The target is a bacterial guanylate cyclase domain-containing protein, possibly just one domain of it.

Target sequence: MRLMTTAVPTAEITEGTVVFTDIVGFTEYTALRGDEEALGLLAAQERLVQEVLPPEARIVKELGDGLLLWFPDACQALEATLRLQERFEEESSESMLPLWVRVGMHSGRQTRRGDDLVGHDVNVASRVVDVAGPGEVLLSDATLAQIDDRLPDVAFEELGPVVMKGLPDPVRLYRAMRAA

Starting minibinder: RRRSFRRMFFRILRFFEDLLEEILDEPDDGDEDDEEIEEKLFALMRLMGEALEYLPSRYRRFRRRRVRDRRRRR

A model of the two together, with the target as the first chain:
């Protein structure tokens, strides 16, 4: 009989930037090339993410056709994901792998539960990626505010407020791209 | 660069050409084969739609007007 205190992994509040990635057309690709080829596409996505991920960031989990990432710093998140889109483009061109990936991010507070992240601000990030097109990097106004003017070589295009399912207020979104 | 765009564009076209040839070269085995071919052709068309979004998003986005601050519309 054990009534002793268990080491319960308590929910911890963390501050950071949550990033979702997602391969566009994954269901269609699987139908056309089969499961083994589809698993190869997922493995390529994860490999390239690991190439650009700074040591302070993490892959939180795999989400079928995408990944959930966490970064402590919004600038690191944006730089890493812009580089990631460049790497996806290079890999797609060289290997004929359709790594047409959309990326969405949101900075805020997350509840860490074991290896997972949950909470409102995680949900916001998941809705941001749903708005993104293939090859895009979208970010919330909260994320842009944390970046401020620290990334002068990145241009931002305002997309405006977007009403998102399950959220009480619209979220203002921006598209990031390398300045010419 | 413009050469990167053109190279990617033609590789994507070749990718779809190869997929179409694979679909059309499958053995005909009655009604079940026809339904499978139709499903693959629809999947091919949907995947082509994603490519049509991907190319402009990677190579033409910088020409749009920049907007940095909501409270300051200039």
């Amino acid at each position: 009989m054990r009534l002793m205190t268990t080491a319960v992994p308590t929910a911890e509040i963390t501050e950071g930037t949550v990033v979702f990635t997602d391969i566009v057309g994954f269901t269609e690709y699987t139908a056309l090339r089969g499961d083994e080829e589809a698993l190869g596409l997922l493995a390529a996505q994860e490999r390239l993410v690991q190439e650009v991920l700074p040591p302070e960031a993490r892959i939180v989990k795999e989400l079928g056709d995408g990944l959930l990432l966490w970064f402590p710093d919004a600038c690191q998140a944006l730089e890493a994901t812009l580089r990631l889109q460049e790497r996806f483009e290079e890999e797609s061109s060289e290997s004929m792998l359709p790594l047409w990936v959309r990326v969405g991010m949101h900075s805020g507070r997350q509840t860490r539960r074991g290896d997972d992240l949950v909470g409102h601000d995680v949900n916001v990030a998941s809705r941001v990626v749903d708005v993104a097109g293939p090859g895009e990097v979208l970010l919330s106004d909260a994320t842009l505010a944390q970046i401020d003017d620290r990334l002068p070589d990145v241009a931002f295009e305002e997309l405006g407020p977007v009403v998102m399912k399950g959220l009480p207020d619209p979220v203002r979104l921006y598209r990031a791209m390398r300045a010419a | 660069r413009r050469r990167s765009f053109r190279r990617m564009f033609f590789r994507i076209l070749r990718f779809f050409e190869d997929l179409l040839e694979e679909i059309l070269d499958e053995p005909d085995d009655g009604d079940e084969d026809d339904e499978e071919i139709e499903e693959k052709l629809f999947a091919l068309m949907r995947l082509m739609g994603e490519a049509l979004e991907y190319l402009p998003s990677r190579y033409r986005r910088f020409r749009r007007r920049r907007v940095r601050d909501r409270r300051r519309r200039r």

All structures and binding outcomes here are computed predictions, not measurements.

## Variant 1: Y54N/F62Y/V67I

Does Y54N/F62Y/V67I bring stronger predicted binding than the starting design? No, binding weakens sharply. Before the changes, the binder's Y54, in helix 2, rests against target W100, P134 and G135, F62 meets target A155 and M177, and V67 grazes target F156. The variant cannot be placed reliably. Losing the ring at 54 may matter, but no change is tested alone.

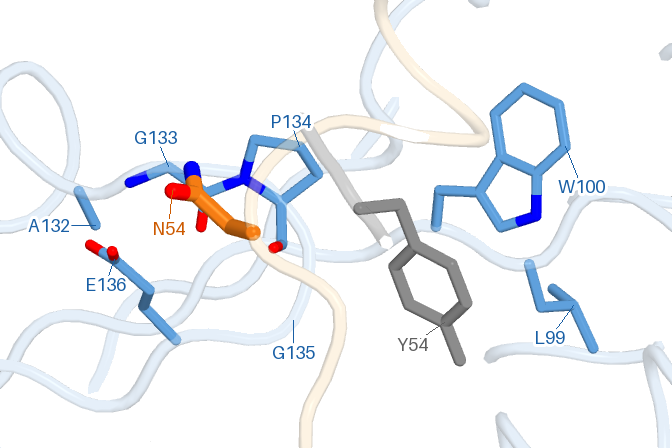
Y54N overlaid on the earlier pose near W100, P134 and G135, with the old side chain gray, the new one orange and target residues blue. Throughout, dashed lines are the polar contacts of just the one model drawn; the discussion ignores those that don't recur across predictions.

## Variant 2: F15Q/R73H

What is the call on F15Q/R73H: keep, cut or indifferent? Cut; predicted binding worsens greatly, and the modelled placement is uncertain. Binder F15, in helix 1, lies against target Y29 and P98, while R73 has no lasting contact. Replacing a ring with polar glutamine beside those nonpolar surfaces is the likelier cause.

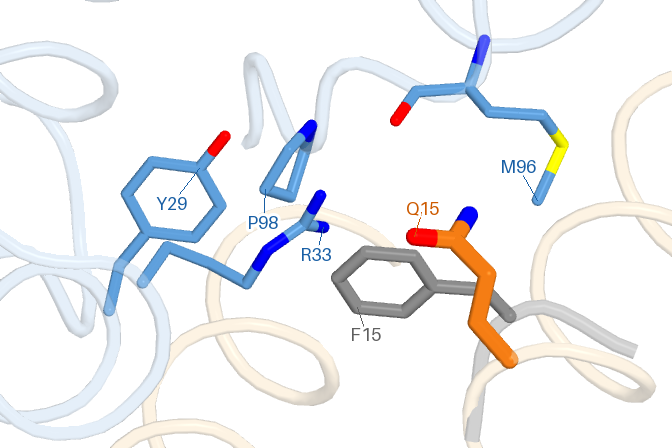
F15Q overlaid on the earlier pose near target Y29 and P98.

## Variant 3: R58Q

Would R58Q make the predicted binding worse or better? Better, so this variant becomes the running best. Binder R58 touches target Q85, forms a salt bridge with E89 and hydrogen-bonds to the G135 backbone; glutamine only brushes E89 and G135.

The binder settles differently, however. Its R61 now pairs with E89, and its R64 reaches target M177 and the R178 backbone, while Y59 loses E89 and F62 leaves M177. The gain may come from this rearrangement.

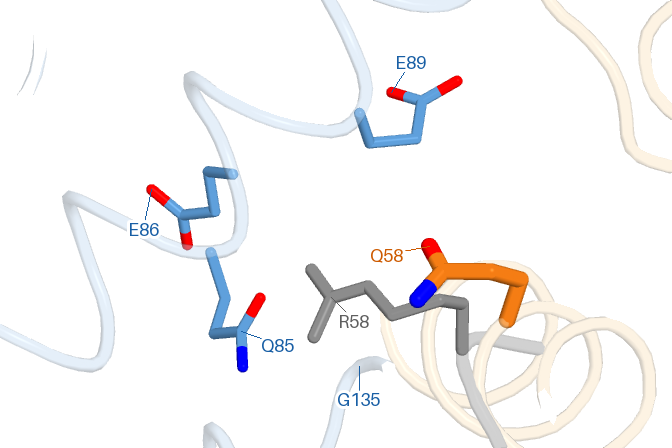
R58Q beside target Q85, E89 and G135.

## Variant 4: R11K/S57T

Is R11K/S57T predicted to be a help, a hindrance or neither? A help, and both changes join the running best. Binder K11 keeps arginine's hydrogen bond to the target's S93 backbone but loses M96. At 57, serine's hydrogen bond to the target's P134 backbone gives way to threonine resting against G135. The extra methyl group may suit this loop, though neither change can be credited separately.

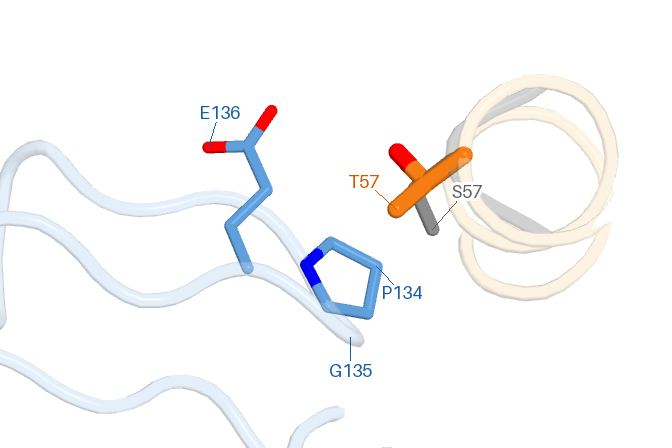
S57T beside target P134 and G135.

## Variant 5: R64L

Suppose R64L were present: would the model expect a poorer binder? No, one about as good as the running best, which stands. Leucine keeps the binder's contact with target M177 and A180 but cannot hydrogen-bond to the R178 backbone, so that bond appears dispensable.

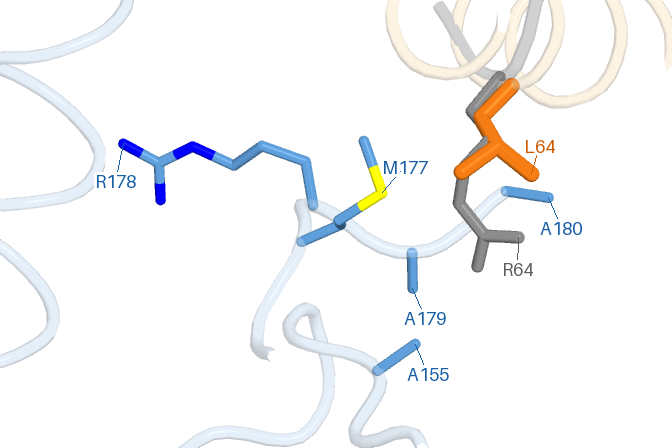
R64L beside target M177, R178 and A180.

## Variant 6: L47F

What does L47F do to predicted affinity? It lowers it, so leucine stays. Binder L47 sits against target G25 and W100, and phenylalanine additionally reaches E28, Y29 and P98. Meanwhile, binder E50 loses W100 and lies close to target E28, another negative charge. The larger ring may crowd its neighbours: more contact need not mean a better fit.

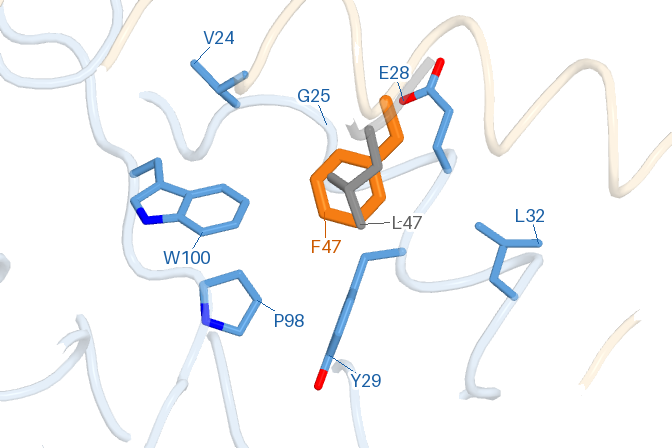
L47F among target G25, E28, Y29, P98 and W100.

## Variant 7: A51G

Does A51G strengthen predicted binding over the running best? No, it weakens greatly. Binder A51 presses its methyl group against target W100, which glycine hardly reaches. Farther along, binder R60 trades target M177 for a salt bridge with E136, and R64 loses its bond to R178. Glycine probably leaves a gap beside the tryptophan and may also loosen helix 2.

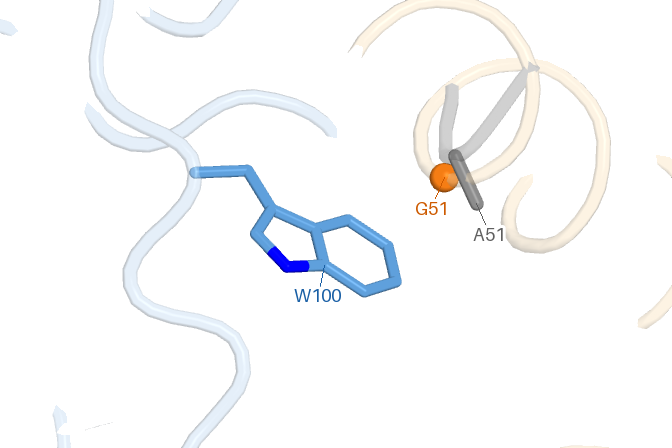
A51G beside target W100.

## Variant 8: Y54V/Q58K

Keep, cut or indifferent for Y54V/Q58K? Cut; predicted binding is far worse, with no dependable binding arrangement. Binder Q58 only skims target E89 and G135, whereas Y54 spans W100, P134 and G135. Short, branched valine probably cannot cover that surface, although lysine may share the blame.

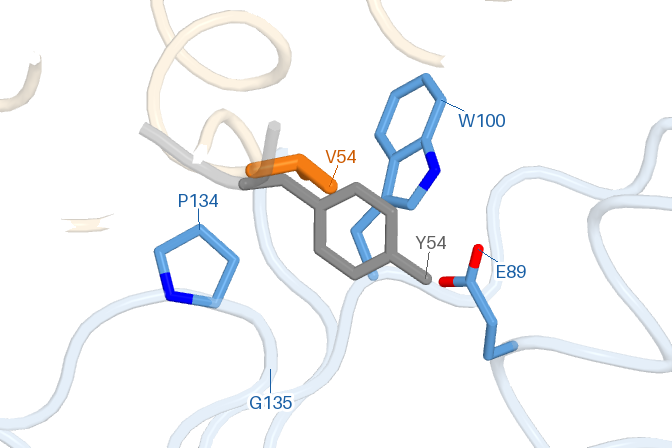
Y54V beside target W100, P134 and G135.

## Variant 9: E50N

Would E50N make this binder worse or better in the model? Neither, and the running best stands. Like glutamate, the binder's asparagine lies against target V24 and W100, and L47 gains contact with target E28. Position 50 apparently needs no negative charge.

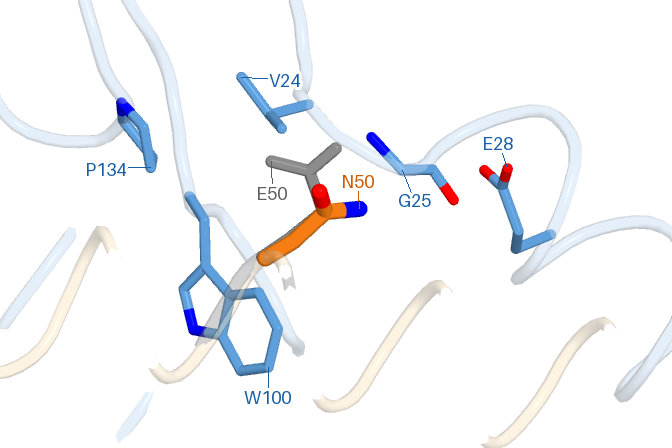
E50N near target V24, E28 and W100.

## Variant 10: K40Q/E50K/R61K

What is the predicted verdict on K40Q/E50K/R61K: help, hindrance or neither? Neither, really, so the set is dropped. Binder Q40 has a lighter hold on target L32 than lysine, and K50 still meets V24 and W100. K61 preserves the salt bridge to target E89 and adds contacts with M177 and the G135 backbone, while binder E22 loses its pairing with target R33. Gains and losses may cancel.

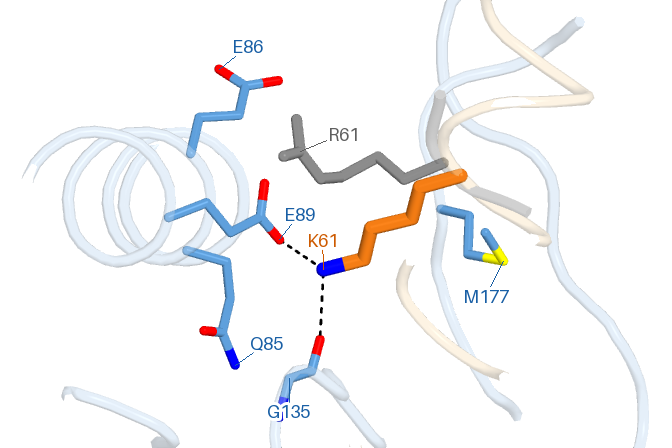
R61K beside target E89, G135 and M177.

## Variant 11: R46N

With R46N present, would predicted binding be poorer? No, about the same, and arginine stays. The binder's asparagine still touches target E28 but gives up the salt bridge. Either that bridge contributes little, or a new one between binder R3 and target E90 compensates.

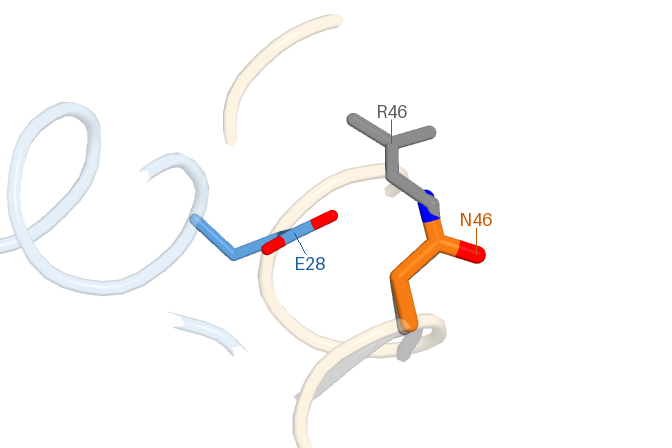
R46N beside target E28.

## Variant 12: A51I/R60V/R64M

How does A51I/R60V/R64M affect expected affinity? It lowers it a great deal. Binder I51 touches target V24 as well as W100, but the binder changes position, and its L47 loses W100 while L19 loses L32. V60 and M64 both let go of target M177. Bulky isoleucine may push the helix off W100, though the arginine replacements could also contribute.

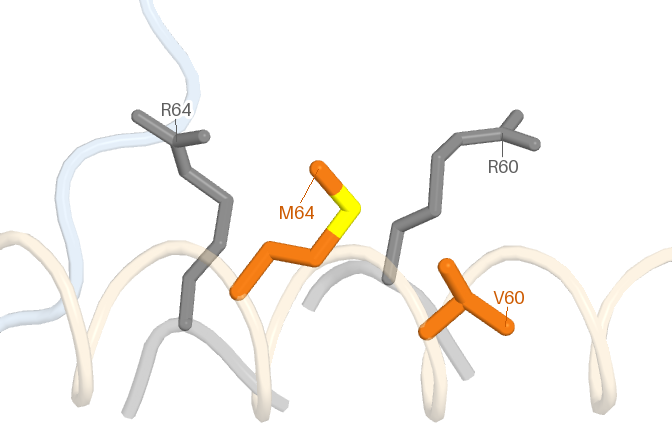
R64M and R60V, with the old binder overlaid on the new pose and no target residue near enough to draw.

## Variant 13: K11A/R64E

Does K11A/R64E give stronger predicted binding than the running best? No, it roughly matches it and is not kept. Binder A11 loses the hydrogen bond to the target's S93 backbone, and E64 only grazes target M177, R178 and A180. Neither positive side chain seems essential.

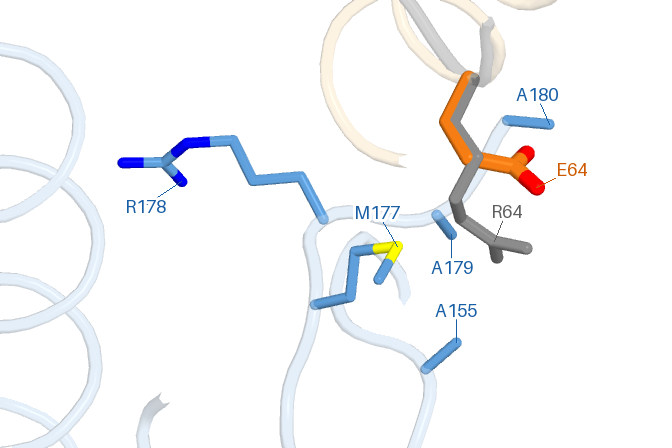
R64E near target M177, R178 and A180.

## Variant 14: R46K

What is the call on R46K: keep, cut or indifferent? Indifferent; predicted binding is flat, so R46 remains. Lysine retains the binder's salt bridge with target E28, and binder R3 again pairs with target E90. With asparagine also tolerated, position 46 looks permissive.

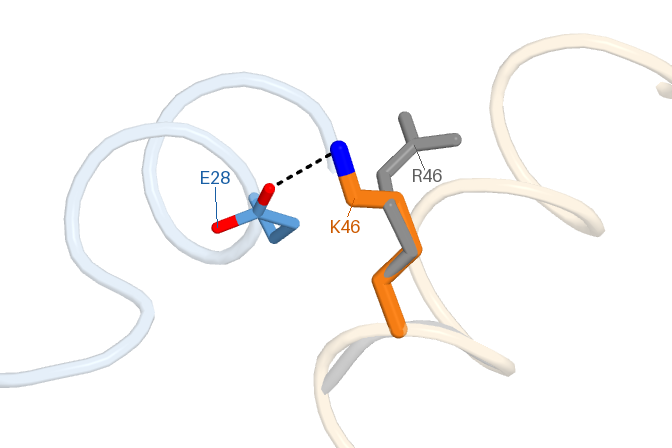
R46K beside target E28.

## Variant 15: R68V

Would R68V leave modelled binding worse or better? Worse, so it is dropped. Binder R68 hydrogen-bonds to the target's A179 backbone and lies against A180, and valine does neither. Binder V67 and R71 also lose A180, and R60 loses M177. The long arginine may anchor this end of helix 2 to the end of the target chain.

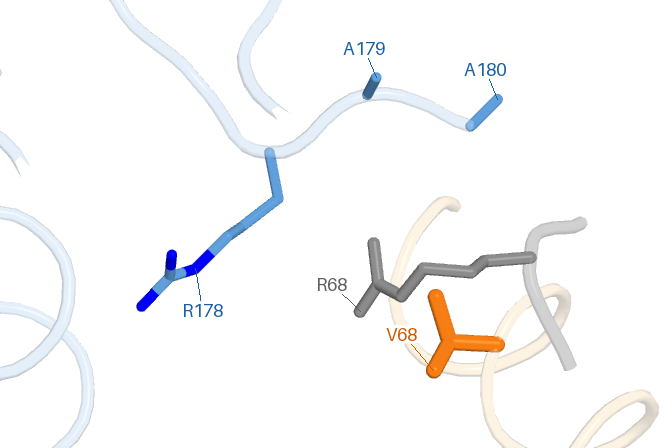
R68V near target A179 and A180.

## Variant 16: L44N/Y54M

Is L44N/Y54M a predicted help, a hindrance or neither? A major hindrance, and the binder's position becomes uncertain. The changes remove binder L44 from against target L32, and the Y54 ring from W100, P134 and G135. Polar asparagine may suit L32 poorly, and flexible methionine may be no substitute for a flat ring, but their effects cannot be separated.

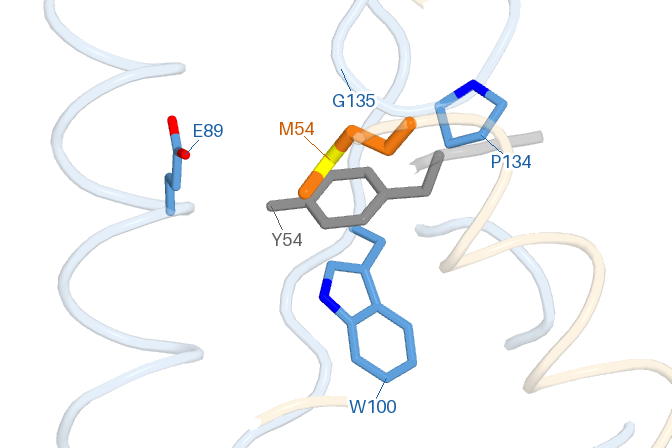
Y54M beside target W100, P134 and G135.

## Variant 17: R14E/D18F/E50K

Suppose R14E/D18F/E50K were present: would the prediction be a poorer binder? No, a better one, and all three changes are kept. Binder positions 14 and 18 previously have no lasting target contact; now E14 meets target M96 and F18 lies against R33. K50 still touches target V24 and W100, while K11 loses its bond to S93 and L19 leaves L32. The wider reach of helix 1 may help, as may a positive charge near target E28, but none of these changes is isolated.

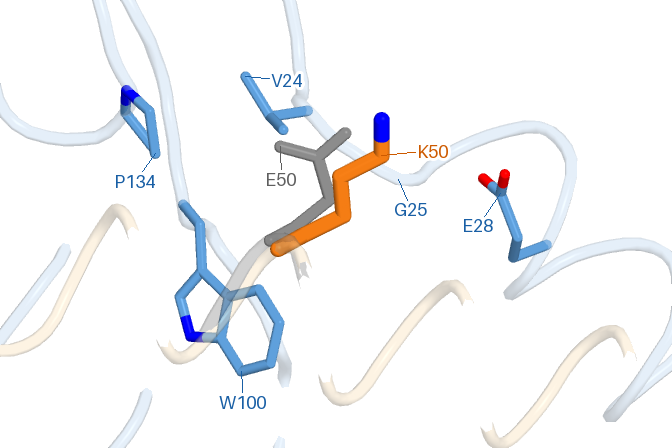
E50K near target V24, E28 and W100.

## The resulting design

The best design overall carries R11K/R14E/D18F/E50K/S57T/R58Q. Its predicted binding is far better than the start's, with a confidently modelled interface.

Final sequence: RRRSFRRMFFKILEFFEFLLEEILDEPDDGDEDDEEIEEKLFALMRLMGKALEYLPTQYRRFRRRRVRDRRRRR

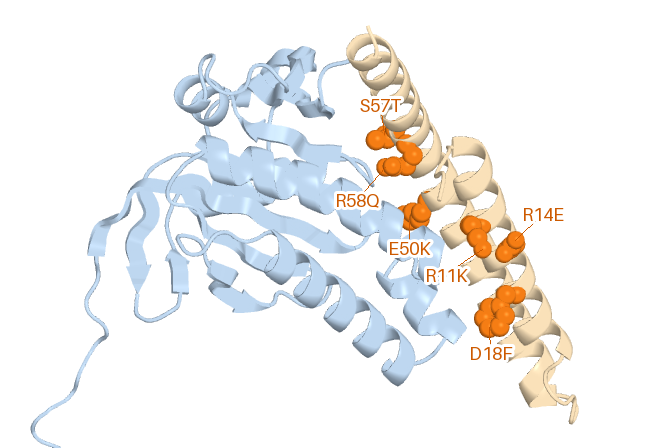
The whole final complex, with the target pale blue, the binder pale orange and changed side chains as orange spheres.

## What this target wants

The predictions favor a snug, mostly nonpolar fit around target W100, which binder I12, F16, L47, K50, A51 and Y54 surround. Alanine suits 51, where glycine is very costly and isoleucine appears only in a much poorer variant. Leucine suits 47 better than phenylalanine. The rings of Y54 and F15, the latter against target Y29 and P98, look worth preserving, as does L44 against target L32, although each is only ever replaced alongside other changes.

At the edges, the predictions favor arginine over valine at binder 68, reaching the target's A179 backbone, and glutamine over arginine at 58, with a positive residue at 61 facing target E89. K11 with T57, and E14 with F18 and K50, are favored as sets. Binder positions 46, 50 and 64 tolerate varied side chains. Above all, the predictions argue against opening gaps or adding bulk beside W100.